# Side-chain variation in a minibinder against a cupin domain protein

A tyrosine, set in a loop just after a proline-alanine-proline stretch, was the landmark of the site on the target, a cupin domain-containing protein from Actinomycetes. A 77-residue minibinder met this loop with its second helix and laid its third across the neighbouring strands and loops.

Target sequence: MTNNAAPTVRKFDTAHSDRTTQLPDHRIRITPAVEATEGGPLSAYGATFGQGERAKLPAPYEEVWVIVRGLLRLNWNGDSLTVGAGEYLHVPRNSPGEVEALEETTLVCVSVPAH

Starting binder sequence: SNLTPEERAAVRRERLRAAILAKIEELKRKGFISQEFIEWILARAEIAMAEKDKDYLDGILINLYITEILFRGKEEQ

Predicted complex (target, then binder):
Amino acid sequence: MTNNAAPTVRKFDTAHSDRTTQLPDHRIRITPAVEATEGGPLSAYGATFGQGERAKLPAPYEEVWVIVRGLLRLNWNGDSLTVGAGEYLHVPRNSPGEVEALEETTLVCVSVPAH
Amino acid sequence: SNLTPEERAAVRRERLRAAILAKIEELKRKGFISQEFIEWILARAEIAMAEKDKDYLDGILINLYITEILFRGKEEQ
């Protein structure tokens, strides 16, 4: 408690930085922003899914996904909906279901706890 | 080919399982994931194998790659 640096506001690009990395064997690119190594309670990063890429929802994290551009289809419990630019998802811990990018989709993910 | 379609699917699932286990060991060695997360992932991978759910196995591996990317800056320092 003896070193109190002033908080600093940072701006991030959703899709592009010198840390942007494409996953092996997938058209999914991740742009780190707020990282677990910073010691805070959350992670934040950008993700770009190529058209047709899929992801399962269950994870040991609670997340918010803000769609910046593109279109995702969410399937869960026999239901389906789409999420596009200007919309967002609340994804509770261990949510069942999956998403599919119906077109190239870029989003911001905020995740708790940090990982 | 001496493998049926189902046998080929089983081989693909085993390859995904092996990749998951290998990535878990790498991330554990680097200190990027906790033992609690490891146990959660392994339990889900076993369920996915029992249910023959290749897509869930692939999703686990995607999450491990994302974790690695988010911690990579720590590794380089």

All structures and changes in binding described here were computed, and none was measured. Each candidate carried one mutation and was compared with the incumbent, the best design up to that point.

## G59S

G59S, in helix 3, improved predicted binding and was carried forward. The glycine had made no lasting contact, whereas serine rested against target K56 and hydrogen-bonded to its backbone. A small hydroxyl-bearing side chain probably suited the space, reaching the target strand without crowding it.

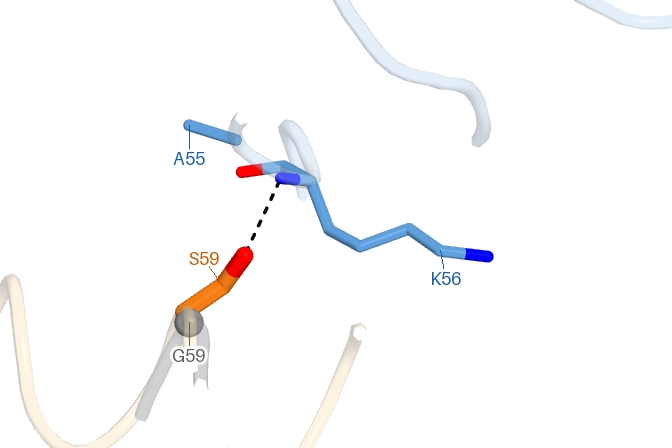
G59S beside target A55 and K56, with the old side chain in gray, the new one in orange and target residues in blue. The close-ups each come from a single predicted structure, whose polar contacts are dashed; some don't hold up in repeat predictions, and the text doesn't count them.

## G73W

Predicted binding was reduced by G73W, late in helix 3, so glycine stayed. The glycine had grazed target R19 and E35, while the bulky tryptophan found no stable partner. Elsewhere, binder N63 lost its hydrogen bond to target Y61, although these contacts did not clearly explain the result.

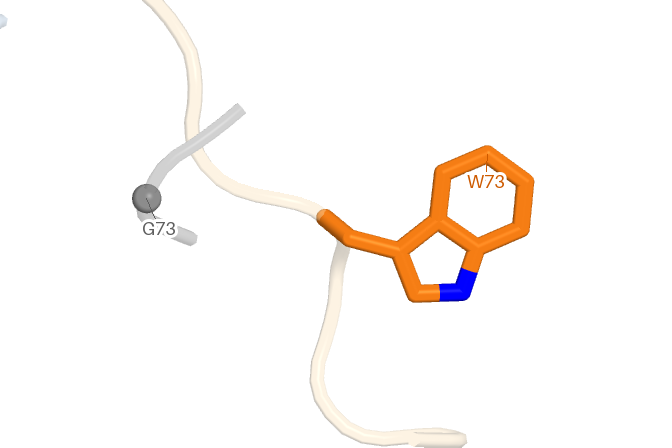
G73W, with the old binder laid onto the new pose and no target residue near enough to draw.

## D55P

The helix 3 mutation D55P left predicted binding essentially unchanged and was not kept. Aspartate had formed a salt bridge with target R54 but also lay near the like charge of target E98. Proline only brushed target K56. Losing an attraction and a repulsion together may have balanced out.

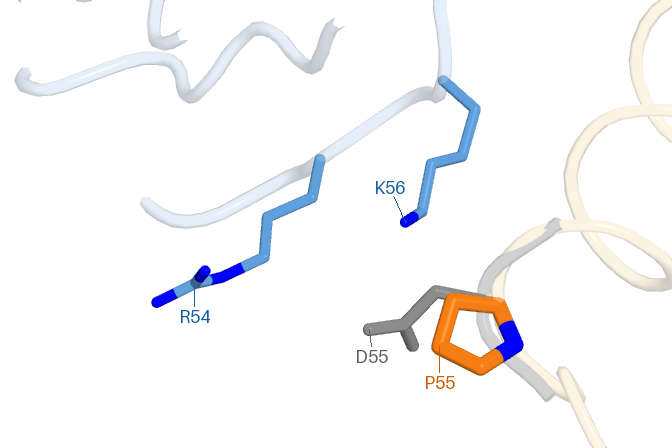
D55P with target R54 and K56.

## N63E

With N63E, midway along helix 3, predicted binding stayed about level, and the incumbent stood. Glutamate preserved the asparagine's hydrogen bond to target Y61 and also lay against that tyrosine, but its extra length and charge brought no evident advantage.

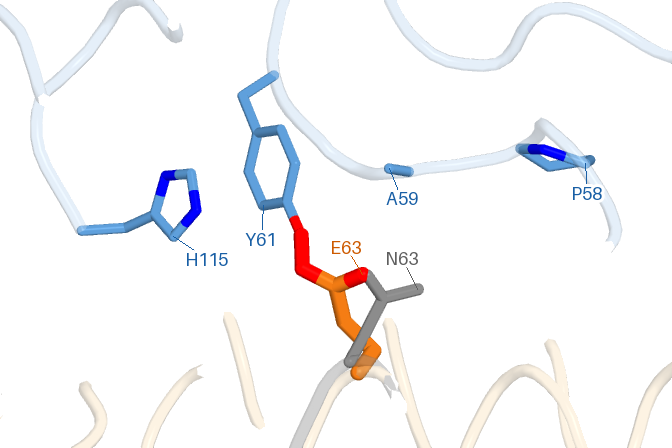
N63E with target P58, A59, Y61 and H115.

## F37N

F37N, in helix 2, made no appreciable difference to predicted binding and was set aside. Phenylalanine had touched target P60 and Y61, whereas asparagine reached only P60. The hydrogen bond from binder N63 to target Y61 also disappeared, suggesting that neither contact with the tyrosine was essential.

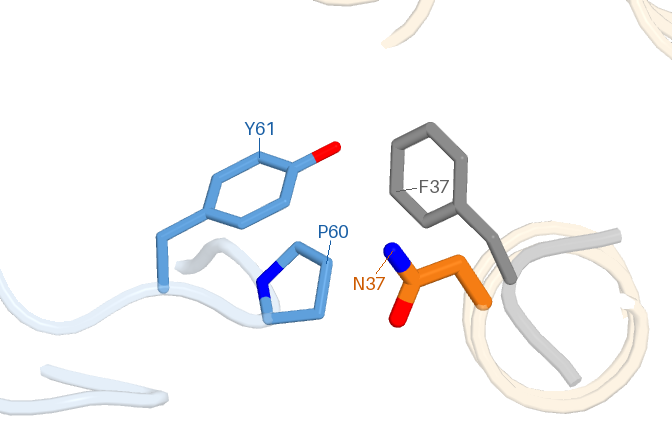
F37N with target P60 and Y61.

## I41F

I41F, in helix 2, greatly improved predicted binding, and this candidate became the incumbent. Isoleucine had made no consistent contact, but phenylalanine settled against target P60. Aromatic faces pair well with proline rings, which plausibly accounted for part of the gain.

Contacts also formed between binder F37 and target P113, binder D55 and target K56, and binder Y56 and target L57. This suggested a closer overall fit, even though binder N63 lost its hydrogen bond to target Y61.

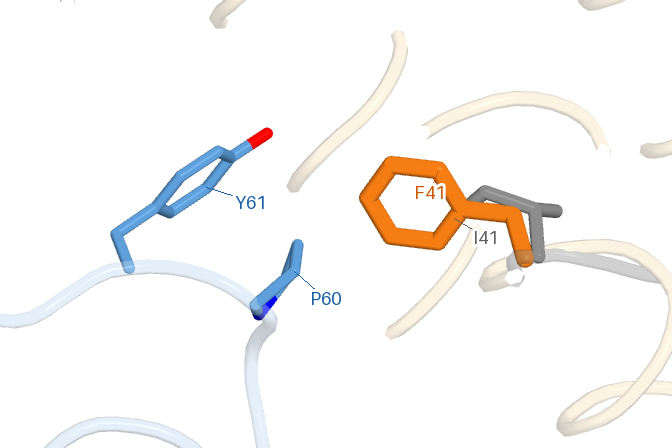
I41F with target P60 and Y61.

## S59L

Predicted binding was sharply reduced by S59L in helix 3, and serine was retained. Leucine lay against target K56 and P58 but could not supply the serine's hydrogen bond to the K56 backbone. Binder Y56, Y65 and R72 also lost contacts with target L57, L23 and T21, respectively. Leucine was probably too bulky here, disturbing the helix where serine had fitted and glycine had fallen short.

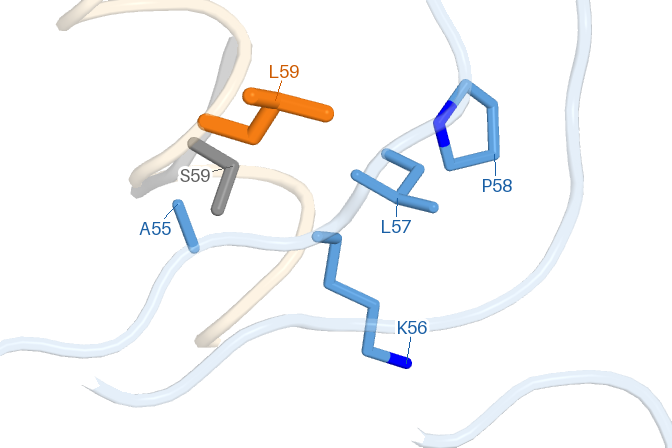
S59L with target A55, K56, L57 and P58.

## L70H

The candidate carrying L70H in helix 3 had reduced predicted binding and was dropped. Leucine had nestled among target P32, Y45 and H115. Histidine kept the Y45 contact and hydrogen-bonded to the H115 backbone, but left P32. Binder F71 also parted from target H115, and binder R72 lost its hydrogen bond to target T21. This ring-lined patch apparently favored nonpolar packing over a new polar bond.

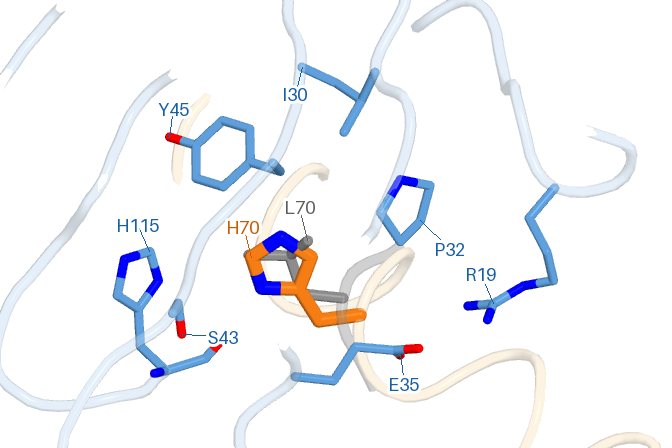
L70H amid target residues including P32, Y45 and H115.

## E76N

E76N, at the end of helix 3, left predicted binding much as it was and was not adopted. Glutamate had only skimmed target R19, and asparagine made no regular contact, so the negative charge probably contributed little.

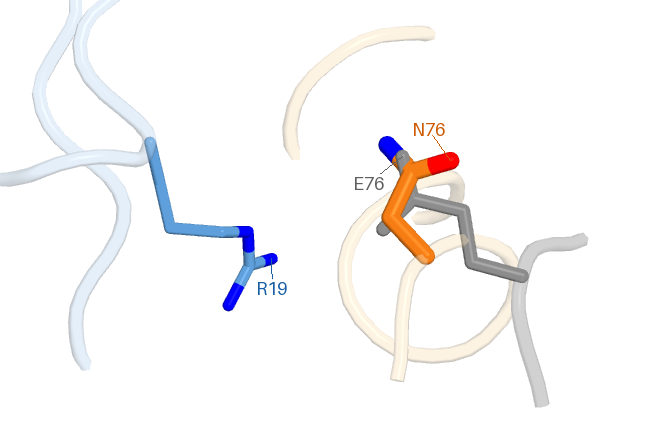
E76N with target R19.

## I69L

Predicted binding held about steady with I69L in helix 3, and isoleucine remained. Leucine preserved the packing against target T21 and I30 but lost that against P32, along with a backbone hydrogen bond to target R19. Binder Y65 also left target L23. A new bond between the backbones of binder L70 and target A36 may have compensated.

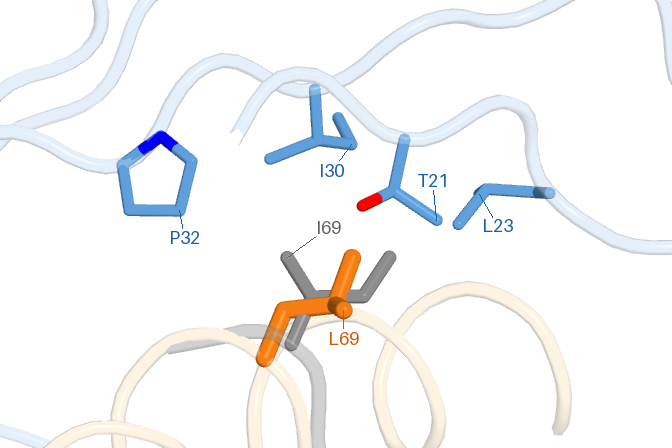
I69L with target T21, L23, I30 and P32.

## F71D

After F71D, in helix 3, predicted binding was effectively unchanged, so the incumbent stayed. Phenylalanine had leaned on target A36, T37 and H115, while aspartate contacted only T37, and binder R72 lost its hydrogen bond to target T21. Despite its contacts, the aromatic ring seemed dispensable.

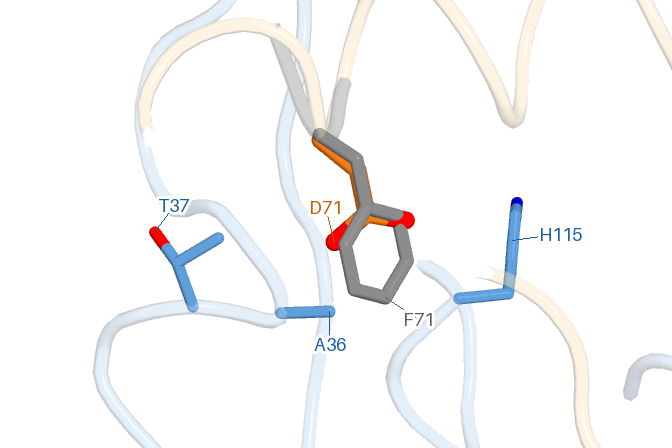
F71D with target A36, T37 and H115.

## E6A

E6A, in helix 1, had no clear effect on predicted binding and went no further. Neither glutamate nor alanine engaged the target, consistent with a position outside the interface.

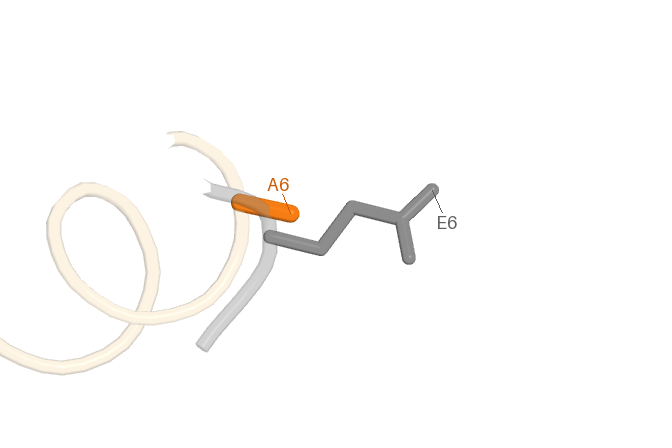
E6A, with no target residue near enough to draw.

## F71N

Predicted binding was improved by F71N in helix 3, which joined the incumbent. Asparagine only grazed target A36, T37 and H115, against which phenylalanine had packed. Target H115 gained a contact with binder F37 and lost one with binder L70, and the hydrogen bond from binder R72 to target T21 disappeared.

Removing the ring may have let the interface resettle, with a neutral amide avoiding a cost that the charged aspartate had paid. The contacts alone did not establish the cause.

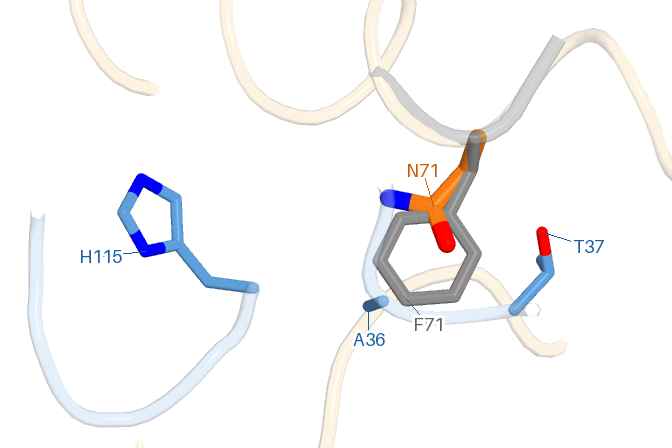
F71N with target A36, T37 and H115.

## F41V

F41V, in helix 2, strongly reduced predicted binding, and phenylalanine was kept. Valine lost the ring's contact with target P60. Binder F37 also left target P113 and H115, and binder I69 lost its backbone hydrogen bond to target R19. New contacts from binder I62 to target I28 and binder I66 to target L23 did not make up the difference. Like isoleucine, valine apparently lacked the reach and flat face that suited this loop.

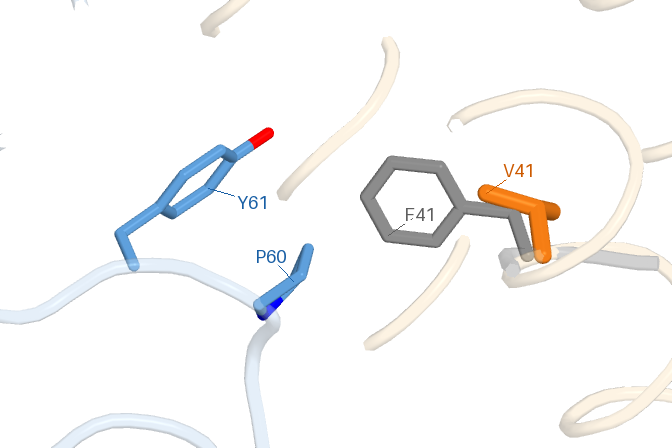
F41V with target P60 and Y61.

## I60L

The I60L candidate, altered in helix 3, roughly matched the incumbent in predicted binding and did not replace it. Neither side chain had a persistent target contact, and exchanging similar nonpolar residues probably disturbed little.

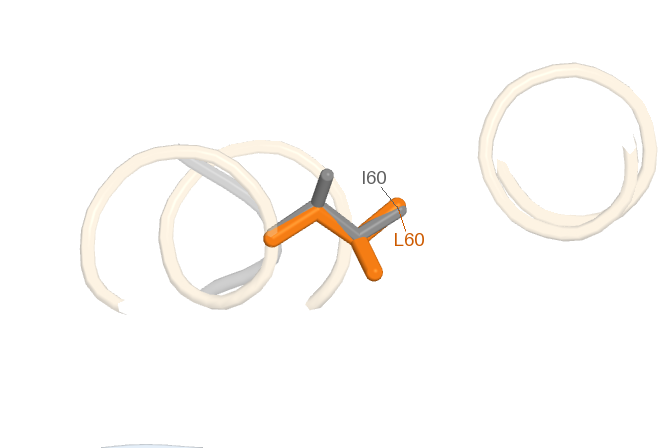
I60L, with no target residue close enough to show.

## I69T

I69T, in helix 3, left predicted binding about the same and was not retained. Threonine kept the backbone hydrogen bond to target R19 and the packing against target I30 and P32, but lost T21. Binder I62 exchanged target L23 for I28, and binder L70 regained target H115. As with leucine, a branched side chain that still reached target I30 seemed sufficient.

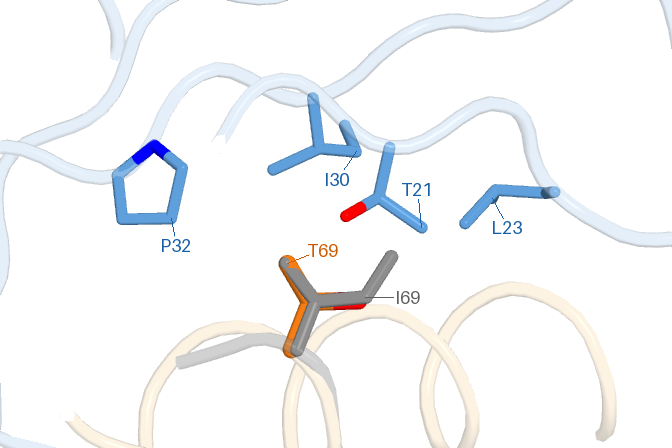
I69T with target T21, L23, I30 and P32.

## The resulting design

The best design was the F71N candidate, which also carried G59S and I41F. Its predicted binding was greatly improved over the start, and its interface was modelled with confidence.

Final binder sequence: SNLTPEERAAVRRERLRAAILAKIEELKRKGFISQEFIEWFLARAEIAMAEKDKDYLDSILINLYITEILNRGKEEQ

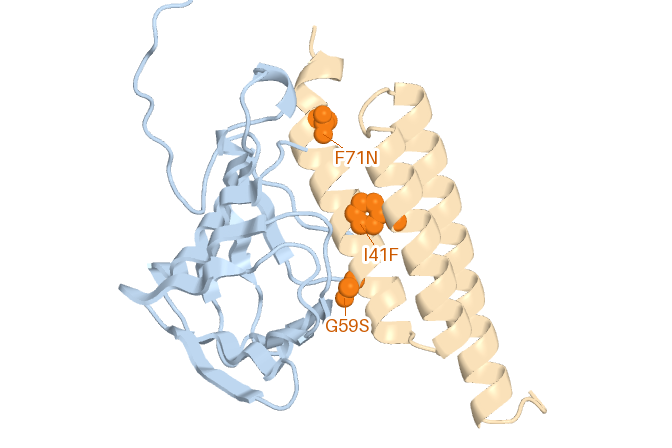
The whole final complex, with the target in pale blue, the binder in pale orange and the side chains changed by I41F, G59S and F71N as orange spheres.

## What the target asked of a binder

The predictions favored a close fit along the target stretch from K56 to P60. Binder position 41 did best with an aromatic ring against target P60, and position 59 with a small hydrogen-bonding side chain beside the target K56 backbone. Further along helix 3, they favored nonpolar leucine at position 70, against target P32 and Y45, and a small neutral amide at position 71.

Binder W40 and Y56 added aromatic packing around target P58, while binder I62, Y65 and I66 covered the surface around target L23 and I30. Binder D53 paired with target K56, and binder D58 with target H26. None of these was varied, so their importance rested on modelled contacts alone. Binder positions 37, 55, 63 and 69 tolerated the replacements tried, as did the peripheral positions 6, 60 and 76.

The binder side chains that the predictions disfavored were valine or isoleucine at 41, glycine or especially bulky leucine at 59, histidine at 70 and tryptophan at 73.